# Acid Beside Grease: Fitting a Nanobody to a Bacterial Sugar-Binding Protein

The target is a sugar-binding protein from Pseudomonadota, and the site considered here poses a mixed chemical problem. Acidic side chains (glutamates and an aspartate) lie close to greasy isoleucines and a leucine, with arginines nearby. A binder must answer the negative charge without leaving oily surface uncovered, or burying polar groups that find no partner.

Target sequence: MPKEQYECRYFVSYSGVKLPLKLLNEIQDSDRANRNSFFCGFYDDQQRLMRCEKRVYGEIELLHIYSYDDNGVLRRAEITDMDGEINELIFDQQGQSITAVD

Starting nanobody sequence: QVQLVESGGGLVQAGGSLRLSCAASGSDISFLLMGWYRQAPGKQREVVATSRSSGRTKYADSVKGRFTISRDNDKNTVDLQMNNLKPEDTADYYCRALNLFYRSPRKLYWGQGTQVTVSS

This is the structural model for those sequences.
């Protein structure tokens, strides 16, 4: 469990091709016990998604960690895929990717 | 702070076998995604094998059927059994630990490496 104090909510799915993911079909904690897989979303005081975990049989198989600027624009996403490889995406003030050319 | 120490590298003839071992301290590997990586001179570091806490493993295509990753949570070790070694397996081999439960640029830990040389 992360040590940071974020509100944790549970979901069945997500939509969209953009980051941050939009988590969908929220479920109660009592309902997730009947599911092999689900998403955990961790939200800050402004209801921004700060961390998203795809849980499969209790394991984190996908992890997104997000950082926003003061205007609520996503500026950084750290993505750990199911193979444990970590990729970082950086965005400008308009939300456009500025991943290094090199 | 997790520390990883690799051992078991050396010089071996093609077709031979070696067993690498990674001893972890500072954290219980039962909750970590563990892996073996390698880097040949002048090449990028590449994944060889990974072991998730659930016991699920994955291998690079080039080593499937020849290498086996295993963990011992009681000894806090992760081993790589390498059979039917080929000259192209020559590399520095590194143990990696990944903690998915912390938001930190430092959730990823590497060992110092152990050298494997395969001669014909």
């Amino acid at each position: 469990m992360p040590k940071e104090q974020y509100e944790c909510r549970y979901f069945v799915s997500y939509s969209g091709v953009k980051l941050p993911l939009k988590l969908l079909n929220e479920i109660q904690d009592s309902d997730r016990a009947n599911r092999n897989s689900f998403f955990c979303g961790f939200y800050d005081d402004q209801q921004r998604l700060m961390r998203c975990e795809k849980r499969v049989y209790g394991e984190i198989e996908l992890l997104h960690i997000y950082s926003y600027d003061d205007n609520g624009v996503l500026r950084r996403a750290e993505i750990t895929d199911m193979d444990g490889e970590i990729n970082e995406l950086i965005f400008d003030q308009q939300g456009q990717s500025i991943t290094a050319v090199d | 702070q997790v520390q990883l120490v690799e051992s078991g590298g050396g010089l071996v003839q093609a077709g031979g076998s070696l067993r690498l071992s990674c001893a972890a301290s500072g954290s219980d590997i039962s909750f970590l995604l563990m892996g073996w990586y390698r880097q040949a001179p002048g090449k990028q570091r590449e994944v060889v094998a990974t072991s998730r806490s659930s016991g699920r493993t994955k291998y690079a295509d080039s080593v499937k059927g020849r290498f086996t990753i295993s963990r011992d949570n009681d000894k806090n070790t992760v081993d790589l059994q390498m059979n039917n070694l080929k000259p192209e397996d020559t590399a520095d081999y590194y143990c990696r630990a990944l903690n998915l439960f912390y938001r930190s640029p430092r959730k990823l830990y590497w060992g110092q490496g152990t050298q494997v040389t395969v001669s014909s």

Residues are numbered sequentially along each chain. In the starting model, the binder's second loop (CDR2) faces the acids: Arg52 pairs with the target's Glu59, Arg56 with Glu61 and Lys58 with Asp83. Its third loop (CDR3) brings Leu100 and Phe101 to the target's Ile60, and Leu108 to Ile86.

Structures here are modelled, and whether a mutation strengthens, weakens or maintains binding is decided by calculation, not experiment. Each round mutates the parent sequence, meaning the best design so far.

## 1. Positions 99, 101 and 108

Three CDR3 mutations arrive together: aspartic acid in place of Asn99, tyrosine in place of Phe101, and glutamic acid in place of Leu108. Asn99 has no steady target contact, Phe101 packs on the target's Ile60, and Leu108 packs on its Ile86.

The set is predicted to improve binding and becomes the parent sequence. Tyr101 still packs on Ile60 and adds a side-chain hydrogen bond to that residue's backbone; Glu108 stays against Ile86, and Asp99 remains without a contact. A likely contribution is tyrosine's hydroxyl, which adds polarity while keeping the aromatic ring, but the three effects cannot be separated.

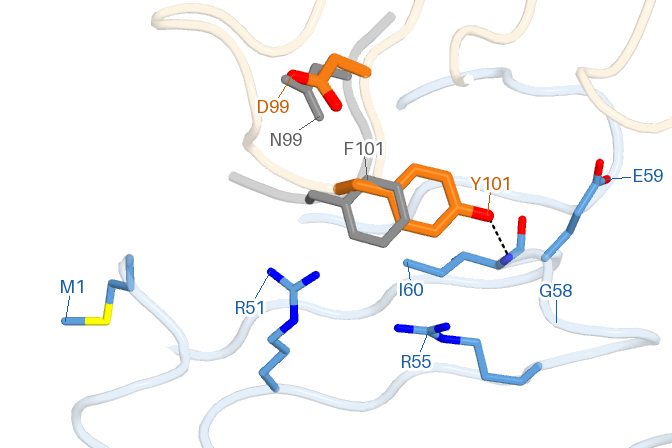
Phenylalanine 101 and asparagine 99 (gray) and their replacements, tyrosine and aspartic acid (orange), near the target's Met1, Arg51, Arg55, Gly58, Glu59 and Ile60 (blue). Dashes in these pictures mark polar contacts in a single prediction; the text counts only contacts that most of the models share.

## 2. Position 98

Proline in place of Leu98 is the only mutation. Leu98, in CDR3, packs on the target's Gly84.

The change is predicted to be strongly damaging, so the parent sequence stands. The model places the variant too uncertainly for new contacts to be read. Proline is more rigid than leucine, and perhaps the loop cannot accommodate it.

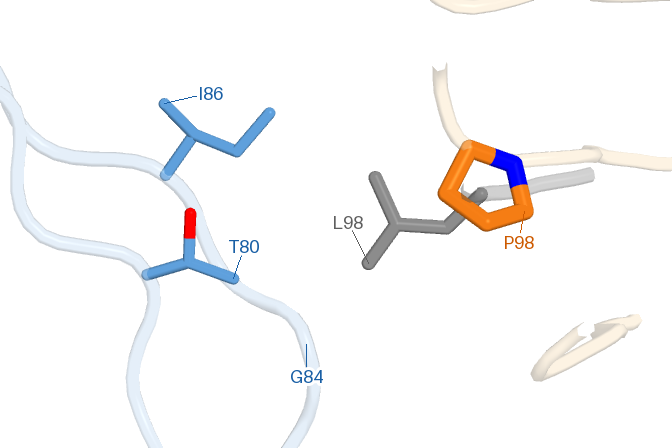
Proline in place of Leu98, laid onto the earlier design's pose, with the target's Thr80, Gly84 and Ile86.

## 3. Positions 33 and 105

Methionine in place of Leu33, in the first loop (CDR1), is paired with glycine in place of Pro105 in CDR3. Leu33 only grazes the target's Gly84, and Pro105 has no steady contact.

The pair is predicted to be beneficial and is carried forward. The binder shifts in the model: Met33 now packs on the target's Asp83 and Gly84, while the backbone of Gly105 hydrogen-bonds to Arg51. Lys107 loses its salt bridge with Glu78. Methionine's longer, flexible side chain may help it reach the surface, though neither mutation is tested alone.

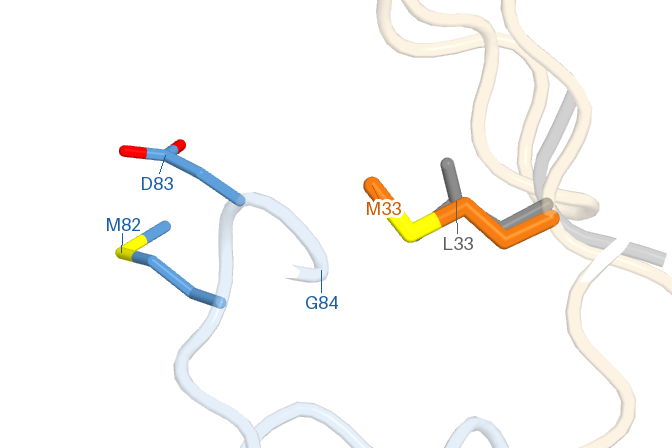
Methionine in place of Leu33, with the target's Met82, Asp83 and Gly84.

## 4. Position 106

Serine replaces Arg106 in CDR3. The arginine packs on the target's Leu63 and Ile86 and forms a salt bridge with Glu78.

This mutation is predicted to impair binding, and the parent sequence is kept. Ser106 retains a hydrogen bond to Glu78 but no longer covers the two greasy residues, and Ser53 in CDR2 loses its hydrogen bonds to Glu59. Serine is probably too small and polar to repay the lost charge and packing.

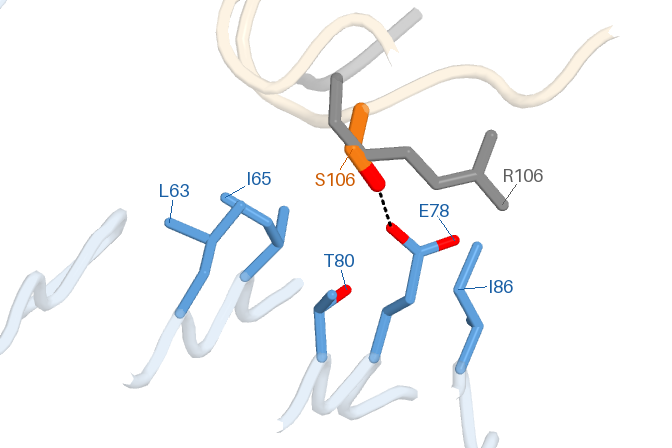
Serine in place of Arg106, with the target's Leu63, Ile65, Glu78, Thr80 and Ile86.

## 5. Position 106 again

The same Arg106, with the same packing and salt bridge, now gives way to alanine.

Here the mutation is predicted to be helpful, and alanine enters the parent sequence. Ala106 packs on the target's Thr80 and Ile86, and its backbone hydrogen-bonds to Glu78. Some contacts from Lys58 and Tyr101 disappear. Alanine, unlike serine, is nonpolar, which plausibly suits a place beside Ile86.

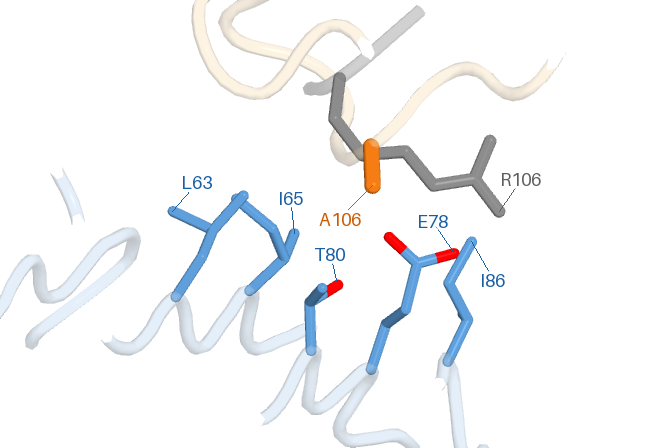
Alanine in place of Arg106, with the target's Leu63, Ile65, Glu78, Thr80 and Ile86.

## 6. Positions 102, 103 and 106

Three neighbors in CDR3 change: tryptophan in place of Tyr102, glutamine in place of Arg103, and aspartic acid in place of Ala106. In the parent, the backbone of Tyr102 hydrogen-bonds to the target's Arg51, Arg103 packs on and hydrogen-bonds to Tyr6, and Ala106 makes the contacts just described.

Together they are predicted to be severely deleterious, and none is kept. The pose shifts; Trp102 packs on the target's Pro2, while Gln103 and Asp106 hold no steady contact. A negative charge at 106 would sit poorly near Glu78, a likely factor that this combination cannot isolate.

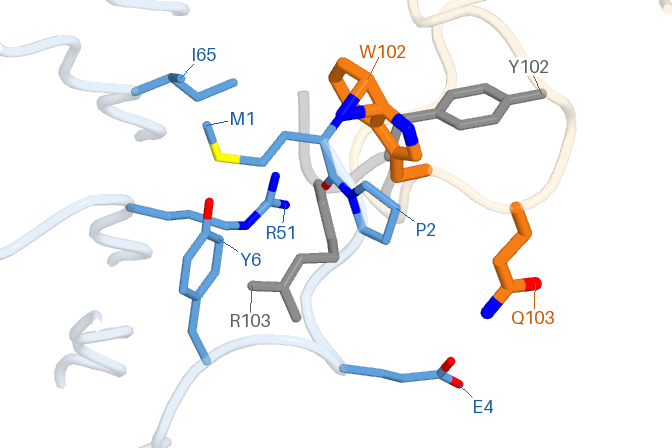
Tryptophan in place of Tyr102 and glutamine in place of Arg103, with the target's Met1, Pro2, Glu4, Tyr6, Arg51 and Ile65.

## 7. Positions 54 and 101

Proline in place of Ser54 in CDR2 joins serine in place of Tyr101 in CDR3. Ser54 hydrogen-bonds to the target's Glu59; Tyr101 packs on Lys3 and Ile60.

The pair is predicted to be harmful, and the parent sequence remains unchanged. Pro54 has no steady contact and Ser101 merely grazes Arg51. Arg52 also loses its salt bridge with Glu59. Serine lacks the aromatic ring that covered Ile60, which probably matters, but the share due to each mutation is unknown.

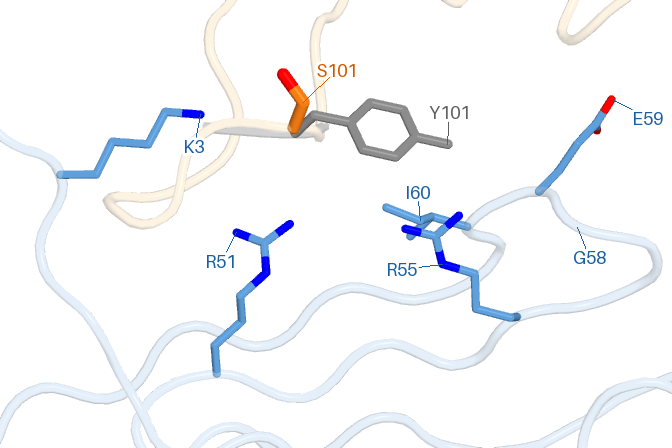
Serine in place of Tyr101, with the target's Lys3, Arg51, Arg55, Gly58, Glu59 and Ile60.

## 8. Positions 28, 103 and 108

This round combines serine in place of Asp28 in CDR1, leucine in place of Arg103, and aspartic acid in place of Glu108, the last two in CDR3. Asp28 has no steady contact, Arg103 packs on and hydrogen-bonds to the target's Tyr6, and Glu108 packs on Ile86.

The trio is predicted to be advantageous and becomes the new parent sequence. The backbone of Leu103 now hydrogen-bonds to the target's Arg51, Asp108 touches Ile86 only lightly, and Ser28 still makes no contact. The contacts do not show which change helps.

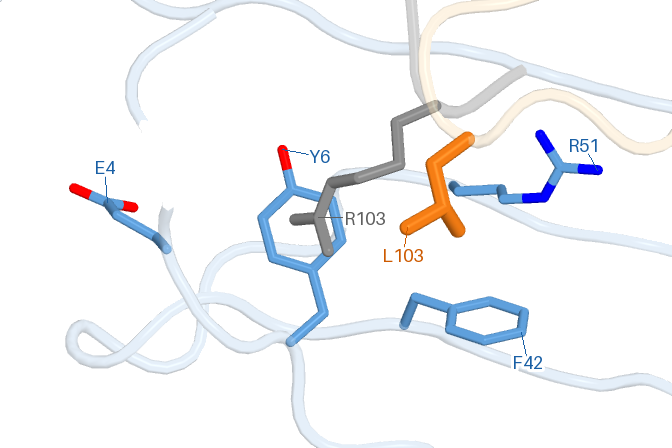
Leucine in place of Arg103, with the target's Glu4, Tyr6, Phe42 and Arg51.

## 9. Position 108

Tyrosine in place of Asp108 is tested alone. The aspartate has only that light touch on the target's Ile86.

Binding is predicted to be impaired, so Asp108 stays. Yet Tyr108 packs on Ile86, and Lys58 gains packing on Asp83. The contacts do not explain the loss; they show only that more packing here is not enough.

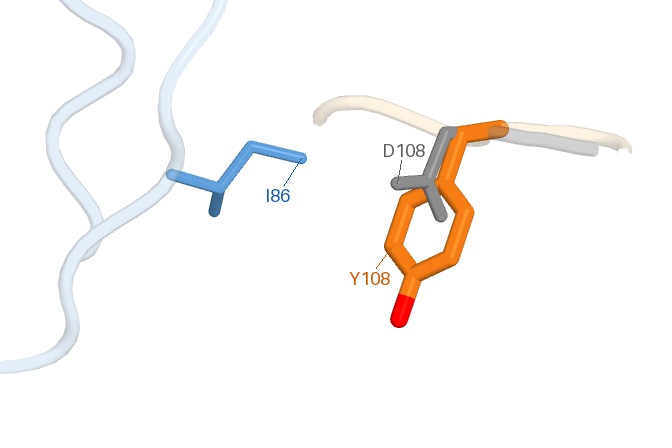
Tyrosine in place of Asp108, with the target's Ile86.

## 10. Positions 96 and 102

Leucine in place of Arg96 and aspartic acid in place of Tyr102 both alter CDR3. The side chain of Arg96 hydrogen-bonds to the backbone of the target's Gly84, and the backbone of Tyr102 to Arg51.

The double mutation is predicted to be highly damaging and is dropped. No trustworthy placement emerges, so new contacts cannot be described. Leucine cannot replace arginine's polar contact, one plausible cause among others.

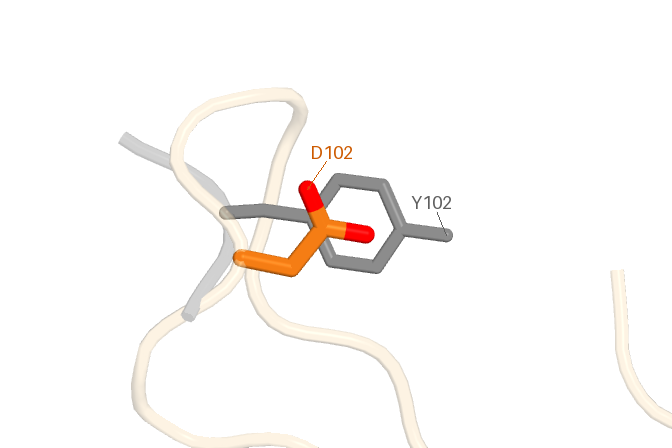
Aspartic acid in place of Tyr102, laid onto the earlier design's pose, with no target residue close enough to be drawn.

## 11. Positions 52, 96 and 103

Alanine in place of Arg52, leucine in place of Arg96 and alanine in place of Leu103 are combined. Arg52 packs on the target's Glu59 and Glu61, forms a salt bridge with Glu59, and hydrogen-bonds to the backbone of Ile60 and Met82. Arg96 reaches Gly84, and the backbone of Leu103 reaches Arg51.

The combination is predicted to be profoundly harmful; the parent sequence holds. Again the modelled position is unreliable. Removing two positive charges from a binder facing an acidic surface is a probable cause, though Leu103 changes too.

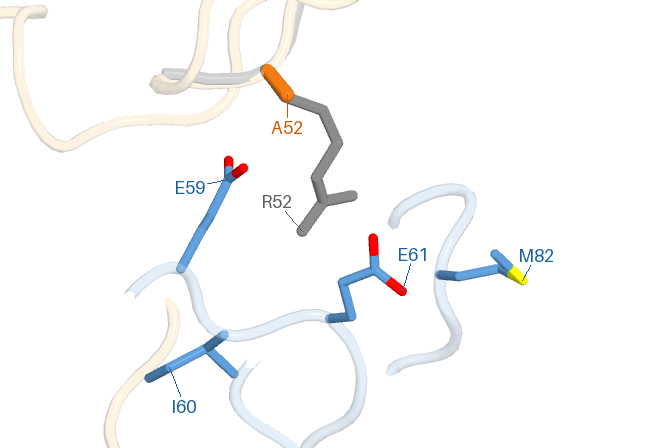
Alanine in place of Arg52, laid onto the earlier design's pose, with the target's Glu59, Ile60, Glu61 and Met82.

## 12. Position 102

Glycine alone replaces Tyr102, whose backbone hydrogen-bonds to the target's Arg51.

This is predicted to be very deleterious, and Tyr102 is retained. The binder moves, leaving Gly102 grazing a different part of the target, around Tyr14 and Leu21, and Met33 loses its packing on Asp83 and Gly84. Since glycine is unusually flexible, a less well-held loop is a reasonable suspicion.

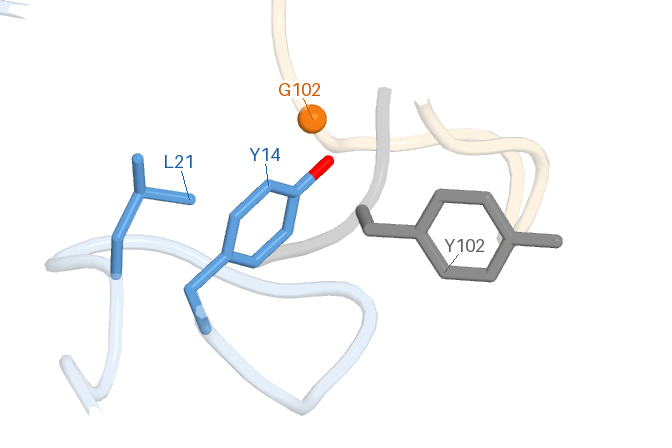
Glycine in place of Tyr102, the old binder laid onto the new pose, with the target's Tyr14 and Leu21.

## 13. Positions 52, 53 and 108

Valine in place of Arg52 and isoleucine in place of Ser53, both in CDR2, accompany leucine in place of Asp108. Arg52 has the rich contacts listed in round 11, Ser53 hydrogen-bonds to the target's Glu59 through backbone and side chain, and Asp108 skims Ile86.

The set is predicted to impair binding greatly and is not adopted. Val52 scarcely meets Met82, Ile53 packs on Glu59, and Leu108 packs on Ile86. Arg56 gains a salt bridge with Asp83, evidently without compensating. Greasy side chains cannot pair with Glu59's charge, which probably contributes.

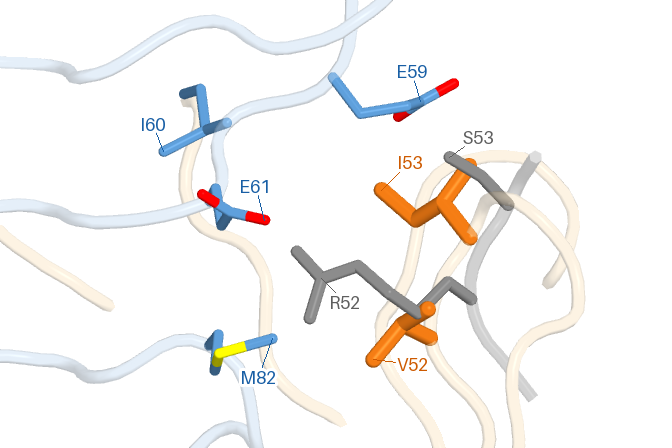
Valine in place of Arg52 and isoleucine in place of Ser53, with the target's Glu59, Ile60, Glu61 and Met82.

## 14. Positions 33, 96 and 100

Glutamine replaces Met33, histidine replaces Arg96, and isoleucine replaces Leu100. Met33 packs on the target's Asp83 and Gly84; Arg96 hydrogen-bonds to Gly84's backbone; Leu100 packs on Ile60, Leu63 and Thr80, with a backbone hydrogen bond to Arg51.

Together they are predicted to be extremely damaging, leaving the parent sequence in place. The model gives no dependable arrangement, and the contacts cannot apportion blame among the three.

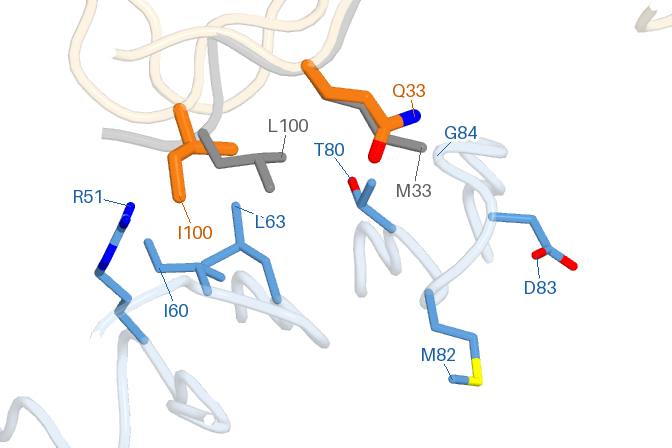
Isoleucine in place of Leu100 and glutamine in place of Met33, laid onto the earlier design's pose, with the target's Arg51, Ile60, Leu63, Thr80, Met82, Asp83 and Gly84.

## 15. Positions 105, 106 and 108

Arginine in place of Gly105 is combined with proline in place of both Ala106 and Asp108. Gly105 lightly touches several target residues, including Arg51 and Glu78; Ala106 packs on Ile86 and bonds to Glu78 through its backbone; Asp108 grazes Ile86.

The trio is predicted to be markedly harmful and goes no further. Arg105 gains a salt bridge with Glu78 but crowds the target's Arg76, and both prolines pack on Ile86. Repulsion between the two arginines may offset the new salt bridge, though the prolines could matter as much.

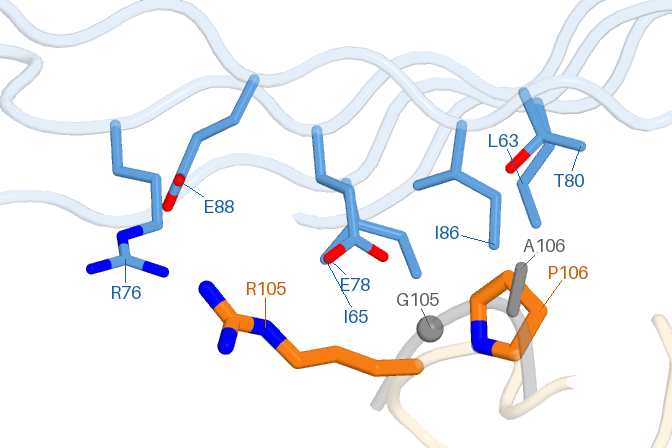
Proline in place of Ala106 and arginine in place of Gly105, with the target's Leu63, Ile65, Arg76, Glu78, Thr80, Ile86 and Glu88.

## 16. Position 106

Asparagine alone replaces Ala106, which packs on the target's Ile86 and hydrogen-bonds to Glu78 through its backbone.

The mutation is predicted to be acutely deleterious, and alanine is kept. Asn106 makes no steady contact, and the backbone bond from Tyr102 to Arg51 also vanishes. A bulkier, polar side chain is likely a poor match for the greasy patch.

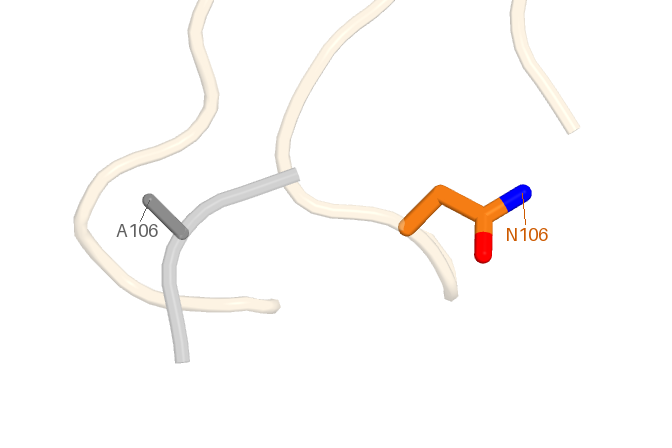
Asparagine in place of Ala106, the old binder laid onto the new pose, with no target residue close enough to be drawn.

## 17. Positions 96 and 104

Tyrosine in place of Arg96 is paired with glycine in place of Ser104. Arg96 hydrogen-bonds to the backbone of the target's Gly84; Ser104 brushes Arg51 and Ile65.

The pair is predicted to weaken binding drastically, and the parent sequence survives. No reliable pose is available to explain why. Loss of arginine's positive charge is a possible reason, but glycine at 104 may share in it.

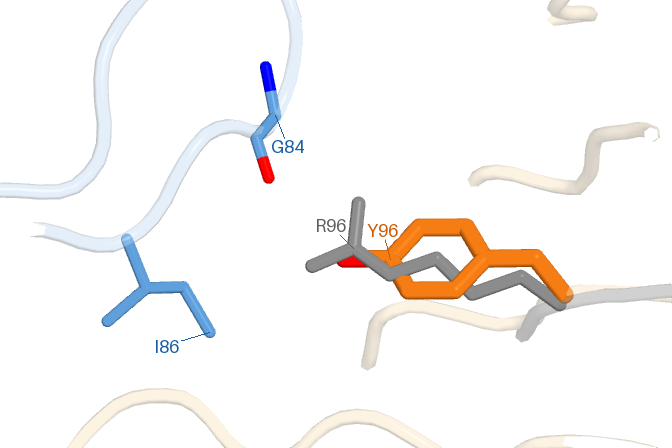
Tyrosine in place of Arg96, laid onto the earlier design's pose, with the target's Gly84 and Ile86.

## The best design and what this target wants

The overall best is the parent sequence set in round 8, predicted to bind far better than the starting nanobody.

Final nanobody sequence: QVQLVESGGGLVQAGGSLRLSCAASGSSISFLMMGWYRQAPGKQREVVATSRSSGRTKYADSVKGRFTISRDNDKNTVDLQMNNLKPEDTADYYCRALDLYYLSGAKDYWGQGTQVTVSS

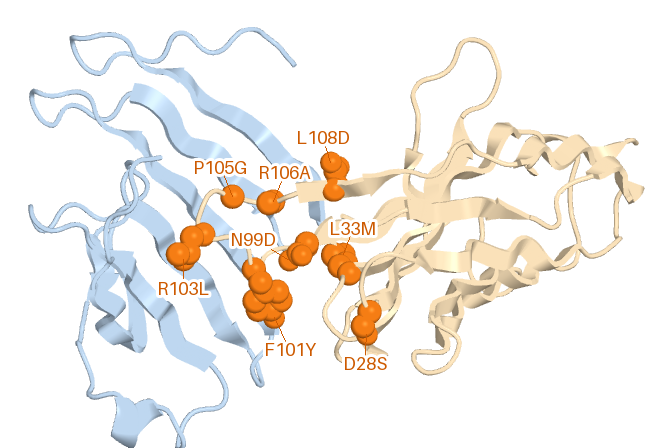
The whole final complex, with the target in pale blue, the binder in pale orange, and side chains that differ from the start as orange spheres.

The predictions favor a binder that meets the acids with positive charge and polar groups. In CDR2, Arg52 serves Glu59 and Glu61, Ser53 and Ser54 hydrogen-bond to Glu59, and Arg56 and Lys58 pair with Glu61 and Asp83. Every set that removes Arg52 or Arg96 fares far worse, though neither is tested alone; Arg56 and Lys58 are never changed.

The greasy surface calls for fitted, nonpolar cover. Leu100 suits Ile60 and Leu63, Tyr101 adds an aromatic ring over Ile60, and Met33 lies along Asp83 and Gly84, but the evidence for all three comes from mixed mutations. Position 106 gives the clearest lesson: alanine is favored over arginine, while serine and asparagine, each tested alone, are not. Leu98 and Tyr102 also merit keeping, since proline at the first and glycine at the second are strongly disfavored by themselves.

What to avoid, then, is a polar side chain at 106, the loss of arginine at 52 or 96, and the assumption that more contact means better binding. At 108, a lightly touching aspartate is preferred to a tyrosine that packs on Ile86.